# Reading a nanobody interface on a sulfur carrier protein

The starting design is a 119-residue nanobody modelled against a helix and a neighbouring strand of its target, the molybdopterin synthase sulfur carrier subunit from the TACK group. None of these binders was made or assayed, so every structure and outcome is a prediction.

Target sequence: MPKLAKVKVVFPSVIANVTAGEREIEVSASTLREVIDRLVAKYGDAIRDRIFDSSGNLRKLLNFYVNGKNVSFLKQLETQLKDGDKILILPTVSGG

Starting nanobody: EVQLVESGGGLVQAGGSLRLSCAASGFISNVLGDGWYRQAPGKQRVVVASIYRGGRTYYANSVKGRFTISRDNAKNTVYLQMNSLKPEDTAVYYCARLFQEGTKLDISWGQGTQVTVSS

Predicted starting complex, target first:
Amino acid sequence: MPKLAKVKVVFPSVIANVTAGEREIEVSASTLREVIDRLVAKYGDAIRDRIFDSSGNLRKLLNFYVNGKNVSFLKQLETQLKDGDKILILPTVSGG
Amino acid sequence: EVQLVESGGGLVQAGGSLRLSCAASGFISNVLGDGWYRQAPGKQRVVVASIYRGGRTYYANSVKGRFTISRDNAKNTVYLQMNSLKPEDTAVYYCARLFQEGTKLDISWGQGTQVTVSS
Repeated sequence: MPKLAKVKVVFPSVIANVTAGEREIEVSASTLREVIDRLVAKYGDAIRDRIFDSSGNLRKLLNFYVNGKNVSFLKQLETQLKDGDKILILPTVSGG
Repeated sequence: EVQLVESGGGLVQAGGSLRLSCAASGFISNVLGDGWYRQAPGKQRVVVASIYRGGRTYYANSVKGRFTISRDNAKNTVYLQMNSLKPEDTAVYYCARLFQEGTKLDISWGQGTQVTVSS
């Protein structure tokens, strides 16, 4: 039986133009990969292009945190989620 | 509500092919896409392929070049063509429909169809 988690995704302001100004959204998913699949389904290729490079790897310009831990220290896209988890997307570059 | 019914699973020798079908019926608003997931014994369910509204697709690295997802909107049916099957592809395969309900992105599941690849 599939186990889904109800999680909150918080977007950085630098991608507001691809999330229609939404700062957060609720998602039912089991892994980070599934969360991103839901986001691409809703916001289209524009958000996918901000998240992934042409080879399908996560871009270094955005970081994903699950409950405060960067997914680079977890299982990346295969990181499992639990009910109430918060996924925070933050820019790597703060200059400008 | 939506009902998803998978078919096309079975037993096949390594190197063989299968085509899975997922017929959708009923109603659900704001469909964002469809996908195929699989769950091997003792493992968590994982996404295999997705096809989004607008036609863009996604494939897990383990199946790229071997599996193809497609959609027939007239039949409200999603397919997964599985070629060059390997024993590690053995799993229950689930069809899924992605949708938005209010402010939540959610998913509805089929019952699953068993695929067994013998060596």

Residues are numbered sequentially along each chain, without an antibody scheme. In CDR3, Leu105 forms backbone hydrogen bonds with target Glu26 and Ser28 and tucks its side chain between the strand and the helix. Binder Leu32, Tyr52, Leu98 and Gln100 line that helix from target Asp37 to Lys42, while framework residues, including Tyr37, Arg45 and Trp109, widen the footprint.

## CDR3 beside target Arg38

Trial 1 makes L98D, which is computed to be unfavorable. The leucine rests against target Arg38, and with aspartate the nanobody has no reliable placement. An acid could in principle pair with that arginine, but in this background it apparently does not repay the loss of nonpolar contact.

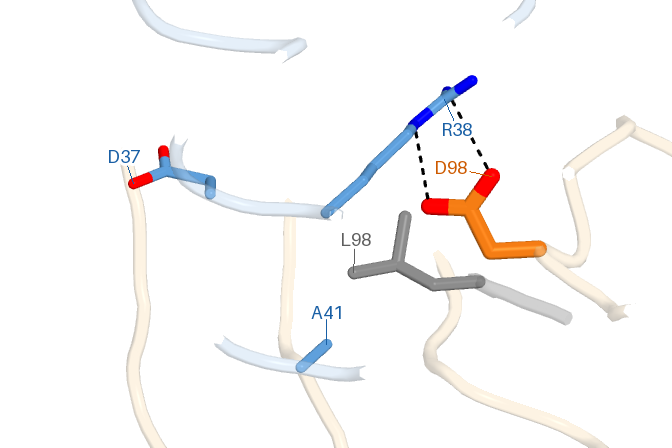
L98D beside target Asp37, Arg38 and Ala41, with the old side chain gray, the new one orange and target residues blue. Each close-up shows one of several predicted models, with close polar atoms joined by dashes; some don't hold up in repeat predictions, and the text doesn't count them.

Trial 2 makes I107A, and the modelled interaction gets much stronger. Isoleucine lies against target Leu4 and Arg38, whereas alanine only grazes Arg38. The contacts alone do not explain the gain, though the branched side chain may have crowded the interface. This variant becomes the incumbent, the best design so far and the base for further mutations.

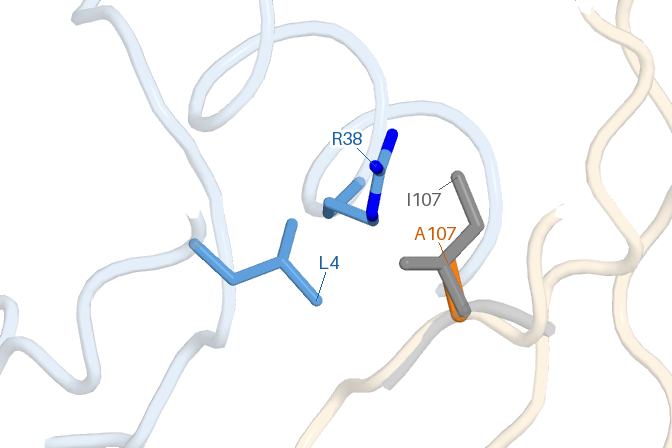
I107A with target Leu4 and Arg38.

## CDR2 opposite target Asp45

In trial 3, R56G is computed to be favorable. Binder Arg56 forms a salt bridge with target Asp45, while glycine makes no lasting contact. The arginine sits near target Arg48 in the starting model, so relief of repulsion is one possible reason, and added backbone freedom is another. Gly56 joins Ala107 in the incumbent.

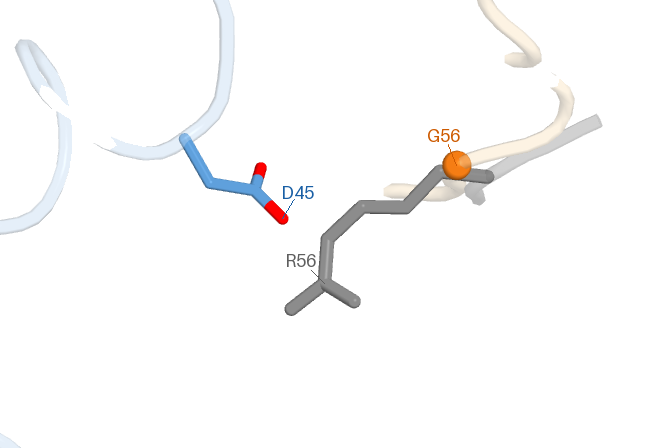
R56G with target Asp45.

## The target strand and the adjoining helix

With D106Y in trial 4, the modelled interaction gets much weaker. Binder Asp106 hydrogen-bonds to target Ser28, and the variant cannot be placed with confidence. A bulky ring may fit poorly so close to the paired backbones.

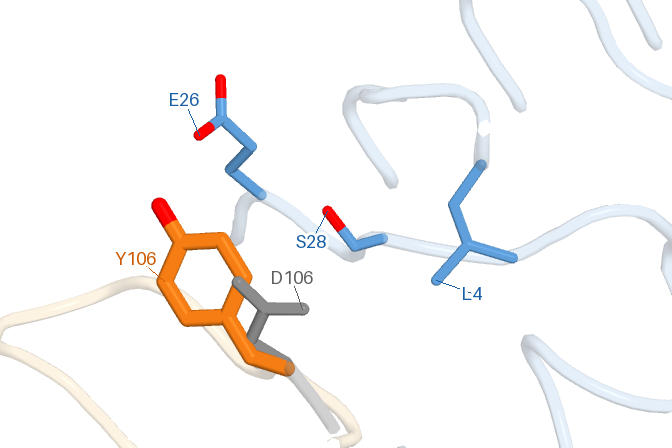
D106Y with target Leu4, Glu26 and Ser28.

Trial 5 combines L32Q, K104E and L105P, and is computed to be strongly unfavorable. No dependable complex emerges. Glutamine puts a polar group where leucine meets target Ala41 and Lys42, glutamate would face target Glu26, and proline lacks the amide hydrogen used in backbone pairing. Any of these could be responsible.

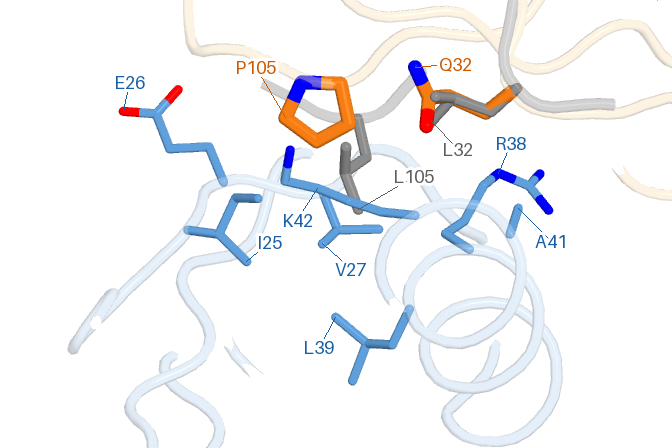
L105P and L32Q, overlaid on the earlier complex, with target Ile25, Glu26, Val27, Ala41 and Lys42.

Trial 6 makes L32I, and the modelled interaction weakens sharply. Leucine's contact with target Ala41 and Lys42 gives way to an uncertain docking. Isoleucine has the same size and similar hydrophobicity but branches nearer the backbone, which suggests that shape matters at this CDR1 position.

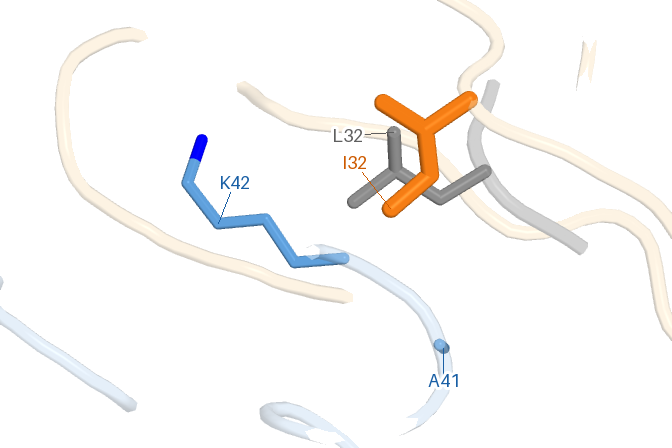
L32I with target Ala41 and Lys42.

L105F, in trial 7, is computed to be highly unfavorable. The leucine nestles among target Ile25, Val27, Arg38, Leu39 and Lys42, and the phenylalanine variant finds no convincing fit. The pocket probably lacks room for a rigid ring.

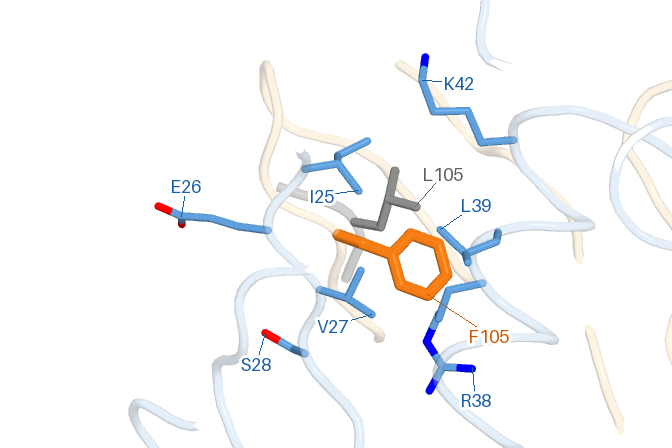
L105F, overlaid on the earlier complex, with target Ile25, Val27, Arg38, Leu39 and Lys42.

Trial 8 brings together Y52K, Q100D and T103D, and the modelled interaction gets far weaker. In the incumbent, Tyr52 hydrogen-bonds to target Asp37 and Arg48 while covering Val40 and Ala41. Binder Gln100 hydrogen-bonds to target Lys42, and binder Thr103 pairs its backbone with target Glu26. The variant's placement is unresolved, and the mutations' effects cannot be separated.

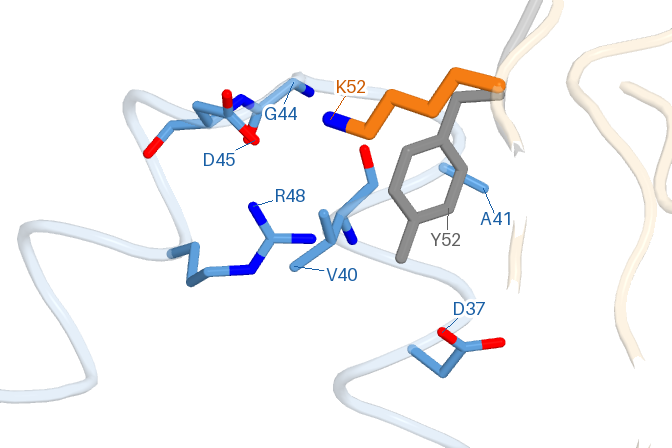
Y52K, overlaid on the earlier complex, with target Asp37, Val40, Ala41, Asp45 and Arg48.

In trial 9, L105Y is computed to be very unfavorable. No trustworthy arrangement replaces the leucine's fit between strand and helix. Tyrosine fares like phenylalanine, so the ring's bulk is a likelier cause than its hydroxyl.

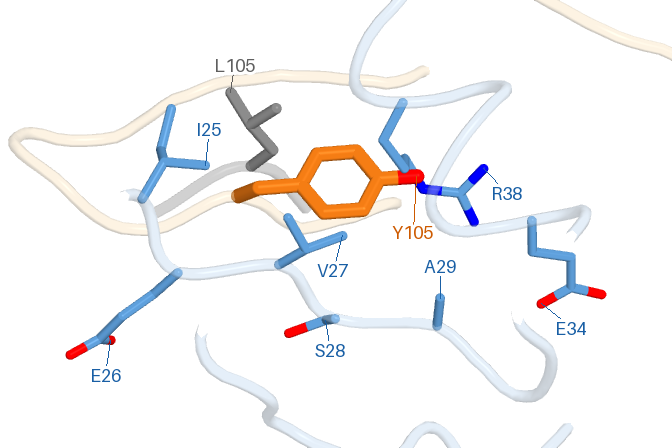
L105Y, overlaid on the earlier complex, with target Ile25, Val27, Glu34 and Arg38.

## The exposed face of the helix

Trial 10 makes L98W, and the modelled interaction gets much weaker. Tryptophan touches target Arg38 and Ala41, just as the incumbent's leucine does, so the contacts leave the drop unexplained. Keeping the same neighbours does not guarantee an equally good fit.

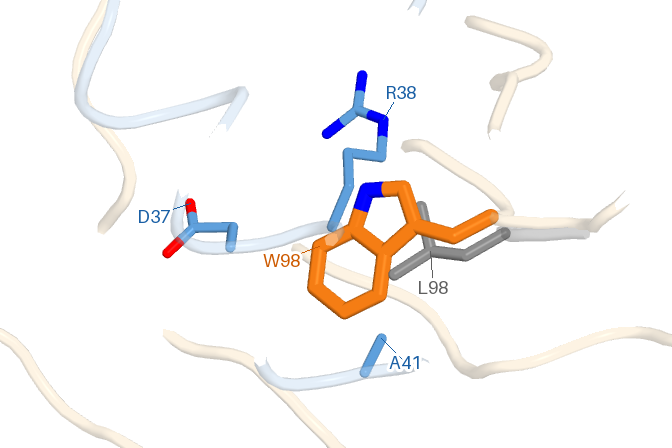
L98W with target Asp37, Arg38 and Ala41.

Y52S, Y58E and L98N, combined in trial 11, are computed to be strongly unfavorable. The complex becomes poorly defined. Serine is probably too small to cover target Val40 and Ala41, and asparagine changes a nonpolar contact with target Arg38. Binder Tyr58 only brushes target Arg33 and Arg48, but its replacement may also contribute.

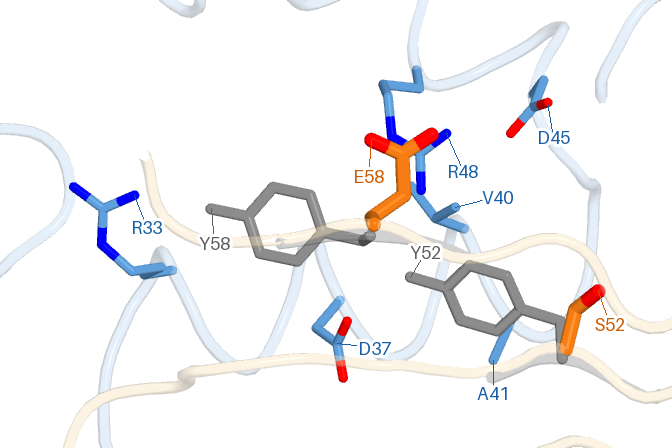
Y52S and Y58E, overlaid on the earlier complex, with target Arg33, Asp37, Val40, Ala41 and Arg48.

Trial 12 introduces L32N, S50H and D106L, and the modelled interaction weakens greatly. The mutations replace the leucine against target Ala41 and Lys42, the serine hydrogen-bonded to target Asp37, and the aspartate hydrogen-bonded to target Ser28. The variant has no settled position, and no single cause can be assigned.

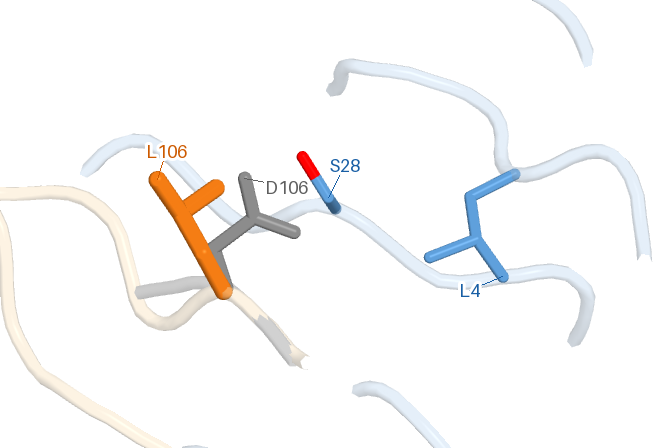
D106L, overlaid on the earlier complex, with target Leu4 and Ser28.

## CDR3 along target Glu26

In trial 13, T103S is computed to be roughly neutral. Serine keeps the backbone hydrogen bond to target Glu26, which suggests that threonine's extra methyl group adds little. The incumbent retains Thr103.

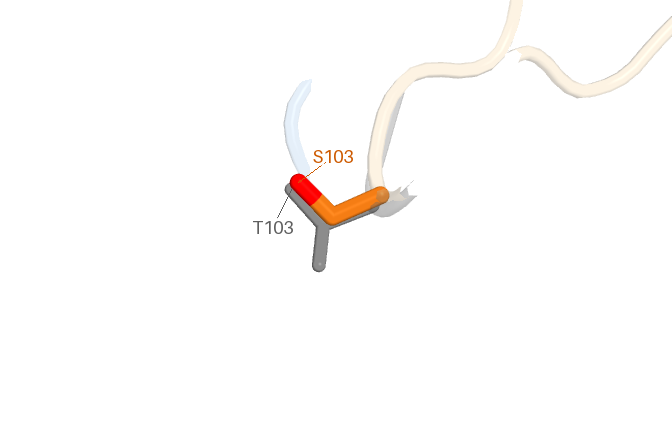
T103S, with no target residue near enough to draw.

Trial 14 combines Q100R, L105V and D106N, and the modelled interaction gets far weaker. The docking is too uncertain to interpret. Arginine would bring positive charge toward target Lys42, valine may underfill the leucine's pocket, and asparagine removes the charge beside target Ser28.

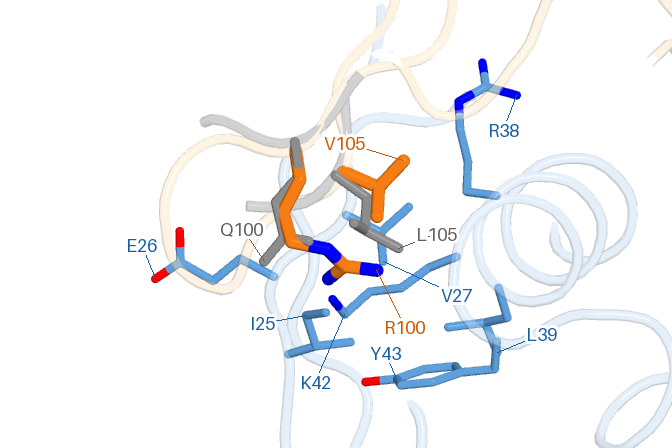
L105V and Q100R, overlaid on the earlier complex, with target Ile25, Val27, Leu39, Lys42 and Tyr43.

T57E, K104E and L105W, in trial 15, are computed to be highly unfavorable. Binder Thr57 has only a glancing contact with target Arg48, whereas binder Lys104 and Leu105 lie along the target strand. The variant yields no credible complex. An oversized tryptophan would match the other aromatics at 105, although repulsion from target Glu26 could add to it.

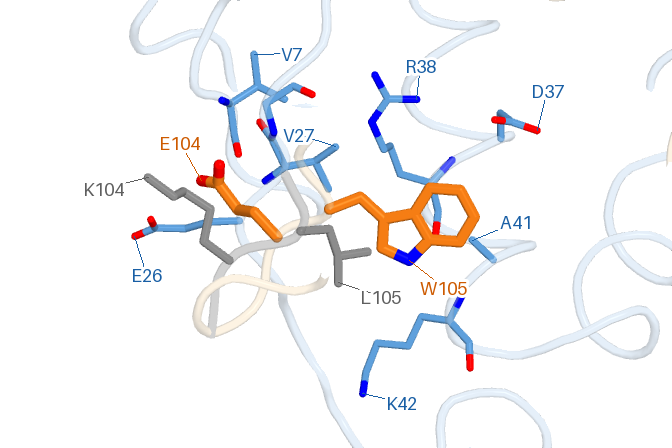
L105W and K104E, overlaid on the earlier complex, with target Glu26, Val27, Ser28, Arg38 and Lys42.

## CDR2 over target Val40 and Ala41

With Y52R in trial 16, the modelled interaction gets much weaker. Arginine touches target Ala41 and Gly44 and gains a salt bridge to Asp45, but gives up tyrosine's contacts with target Asp37, Val40 and Arg48. In the framework, Tyr37 loses its hydrogen bond to target Asp37, binder Arg45 its bond to target Ser30, and binder Gln44 its contact with target Gln80. The new charge pair appears to come at the cost of shifting the wider interface.

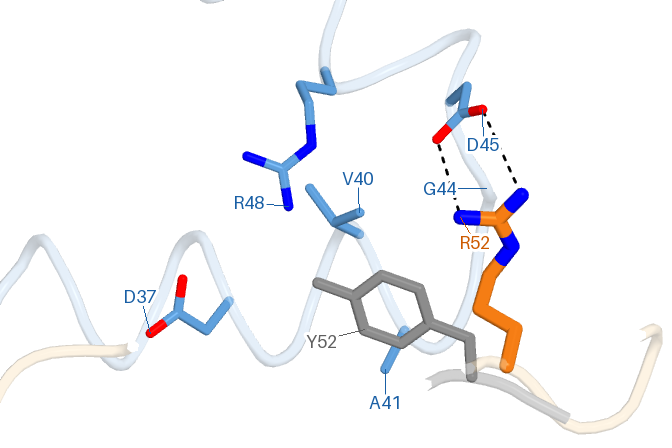
Y52R with target Asp37, Val40, Ala41, Gly44, Asp45 and Arg48.

Trial 17 makes Y52E, which is computed to be strongly unfavorable. The nanobody no longer docks in a well-defined way. Glutamate removes the ring over target Val40 and Ala41 and would put an acid near target Asp37. Since either charge fares poorly, the site seems to prefer tyrosine's neutral, hydrogen-bonding ring.

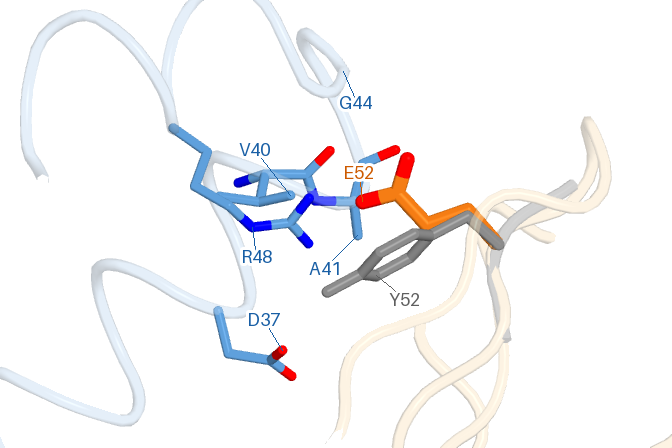
Y52E, overlaid on the earlier complex, with target Asp37, Val40, Ala41 and Arg48.

## CDR3 among target Lys6, Arg38 and Lys42

Trial 18 combines L98D, K104M and D106E, and the modelled interaction gets much stronger. Binder Asp98 stays against target Arg38 and Ala41 and adds a salt bridge to that arginine. Binder Lys104 touches target Glu26 but sits near the like-charged target Lys6; methionine removes that charge and spreads across target Lys6, Glu26, Val27 and Ser28. Binder Glu106 gives up the hydrogen bond to target Ser28, only skimming it and Arg38.

Elsewhere, binder Val46 and Ala107 settle against target Arg33 and Arg38, respectively, and binder Thr103 gains a hydrogen bond to target Glu26. Binder Tyr37 loses its bond to target Asp37, and binder Gln44 loses its bond to target Glu78 and its contact with Gln80. All three mutations enter the incumbent, and none can take sole credit. L98D alone is unfavorable in the starting model, so its effect may depend on its companions or on the earlier mutations.

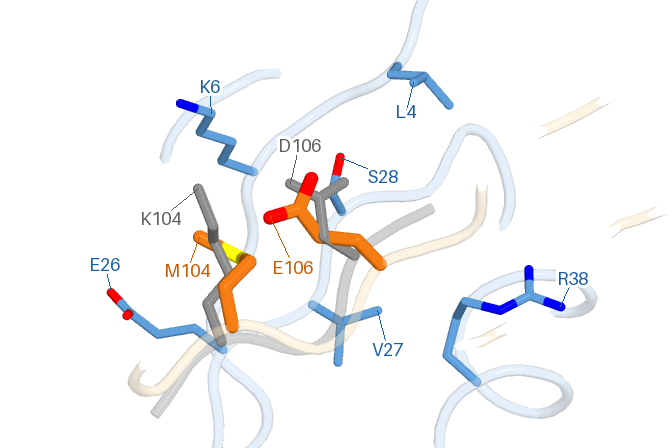
K104M and D106E with target Lys6, Glu26, Val27, Ser28 and Arg38.

In trial 19, Q100D is computed to be very unfavorable. Glutamine lies against target Lys42 and hydrogen-bonds to it, while the aspartate variant cannot be positioned reliably. Despite its complementary charge, aspartate may be too short to reproduce that geometry. The incumbent keeps Gln100.

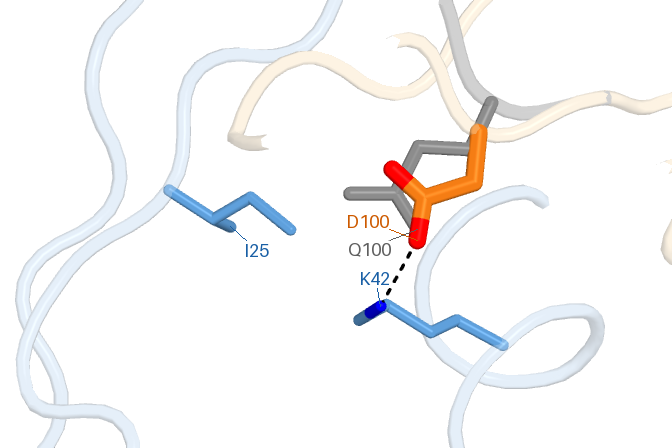
Q100D with target Ile25 and Lys42.

## The whole interface

The best design overall comes from trial 18 and carries R56G, L98D, K104M, D106E and I107A. Its interface is modelled with confidence, and its predicted interaction is far stronger than that of the start.

Final nanobody: EVQLVESGGGLVQAGGSLRLSCAASGFISNVLGDGWYRQAPGKQRVVVASIYRGGGTYYANSVKGRFTISRDNAKNTVYLQMNSLKPEDTAVYYCARDFQEGTMLEASWGQGTQVTVSS

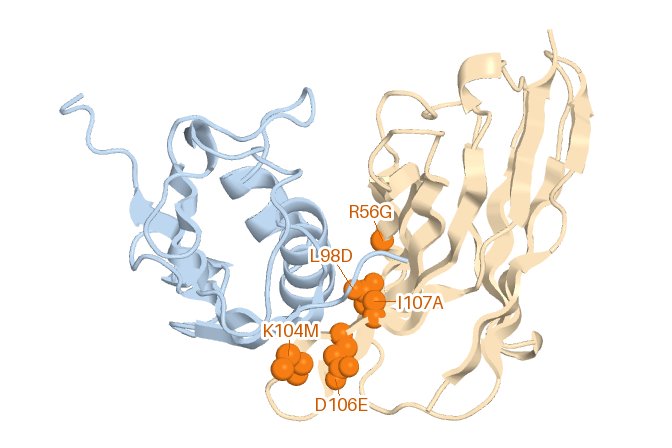
The final complex, with the target pale blue, the binder pale orange and side chains that differ from the start as orange spheres.

The predictions favor a binder that pairs its CDR3 backbone with target Glu26 and Ser28 and places Leu105 between strand and helix. Along the helix, they favor leucine at binder position 32, tyrosine at 52 over target Val40 and Ala41, and glutamine at 100 against target Lys42. Around this core they prefer small residues at 56 and 107 and, as a set, an acid at 98 facing target Arg38, a neutral methionine at 104 and glutamate at 106. Threonine and serine serve about equally at 103.

The changes to avoid, by the same predictions, are aromatic rings at binder positions 98, 105 and 106, a charge at 52, isoleucine at 32 and aspartate at 100. A charge that complements this target appears useful only where the surrounding fit is preserved.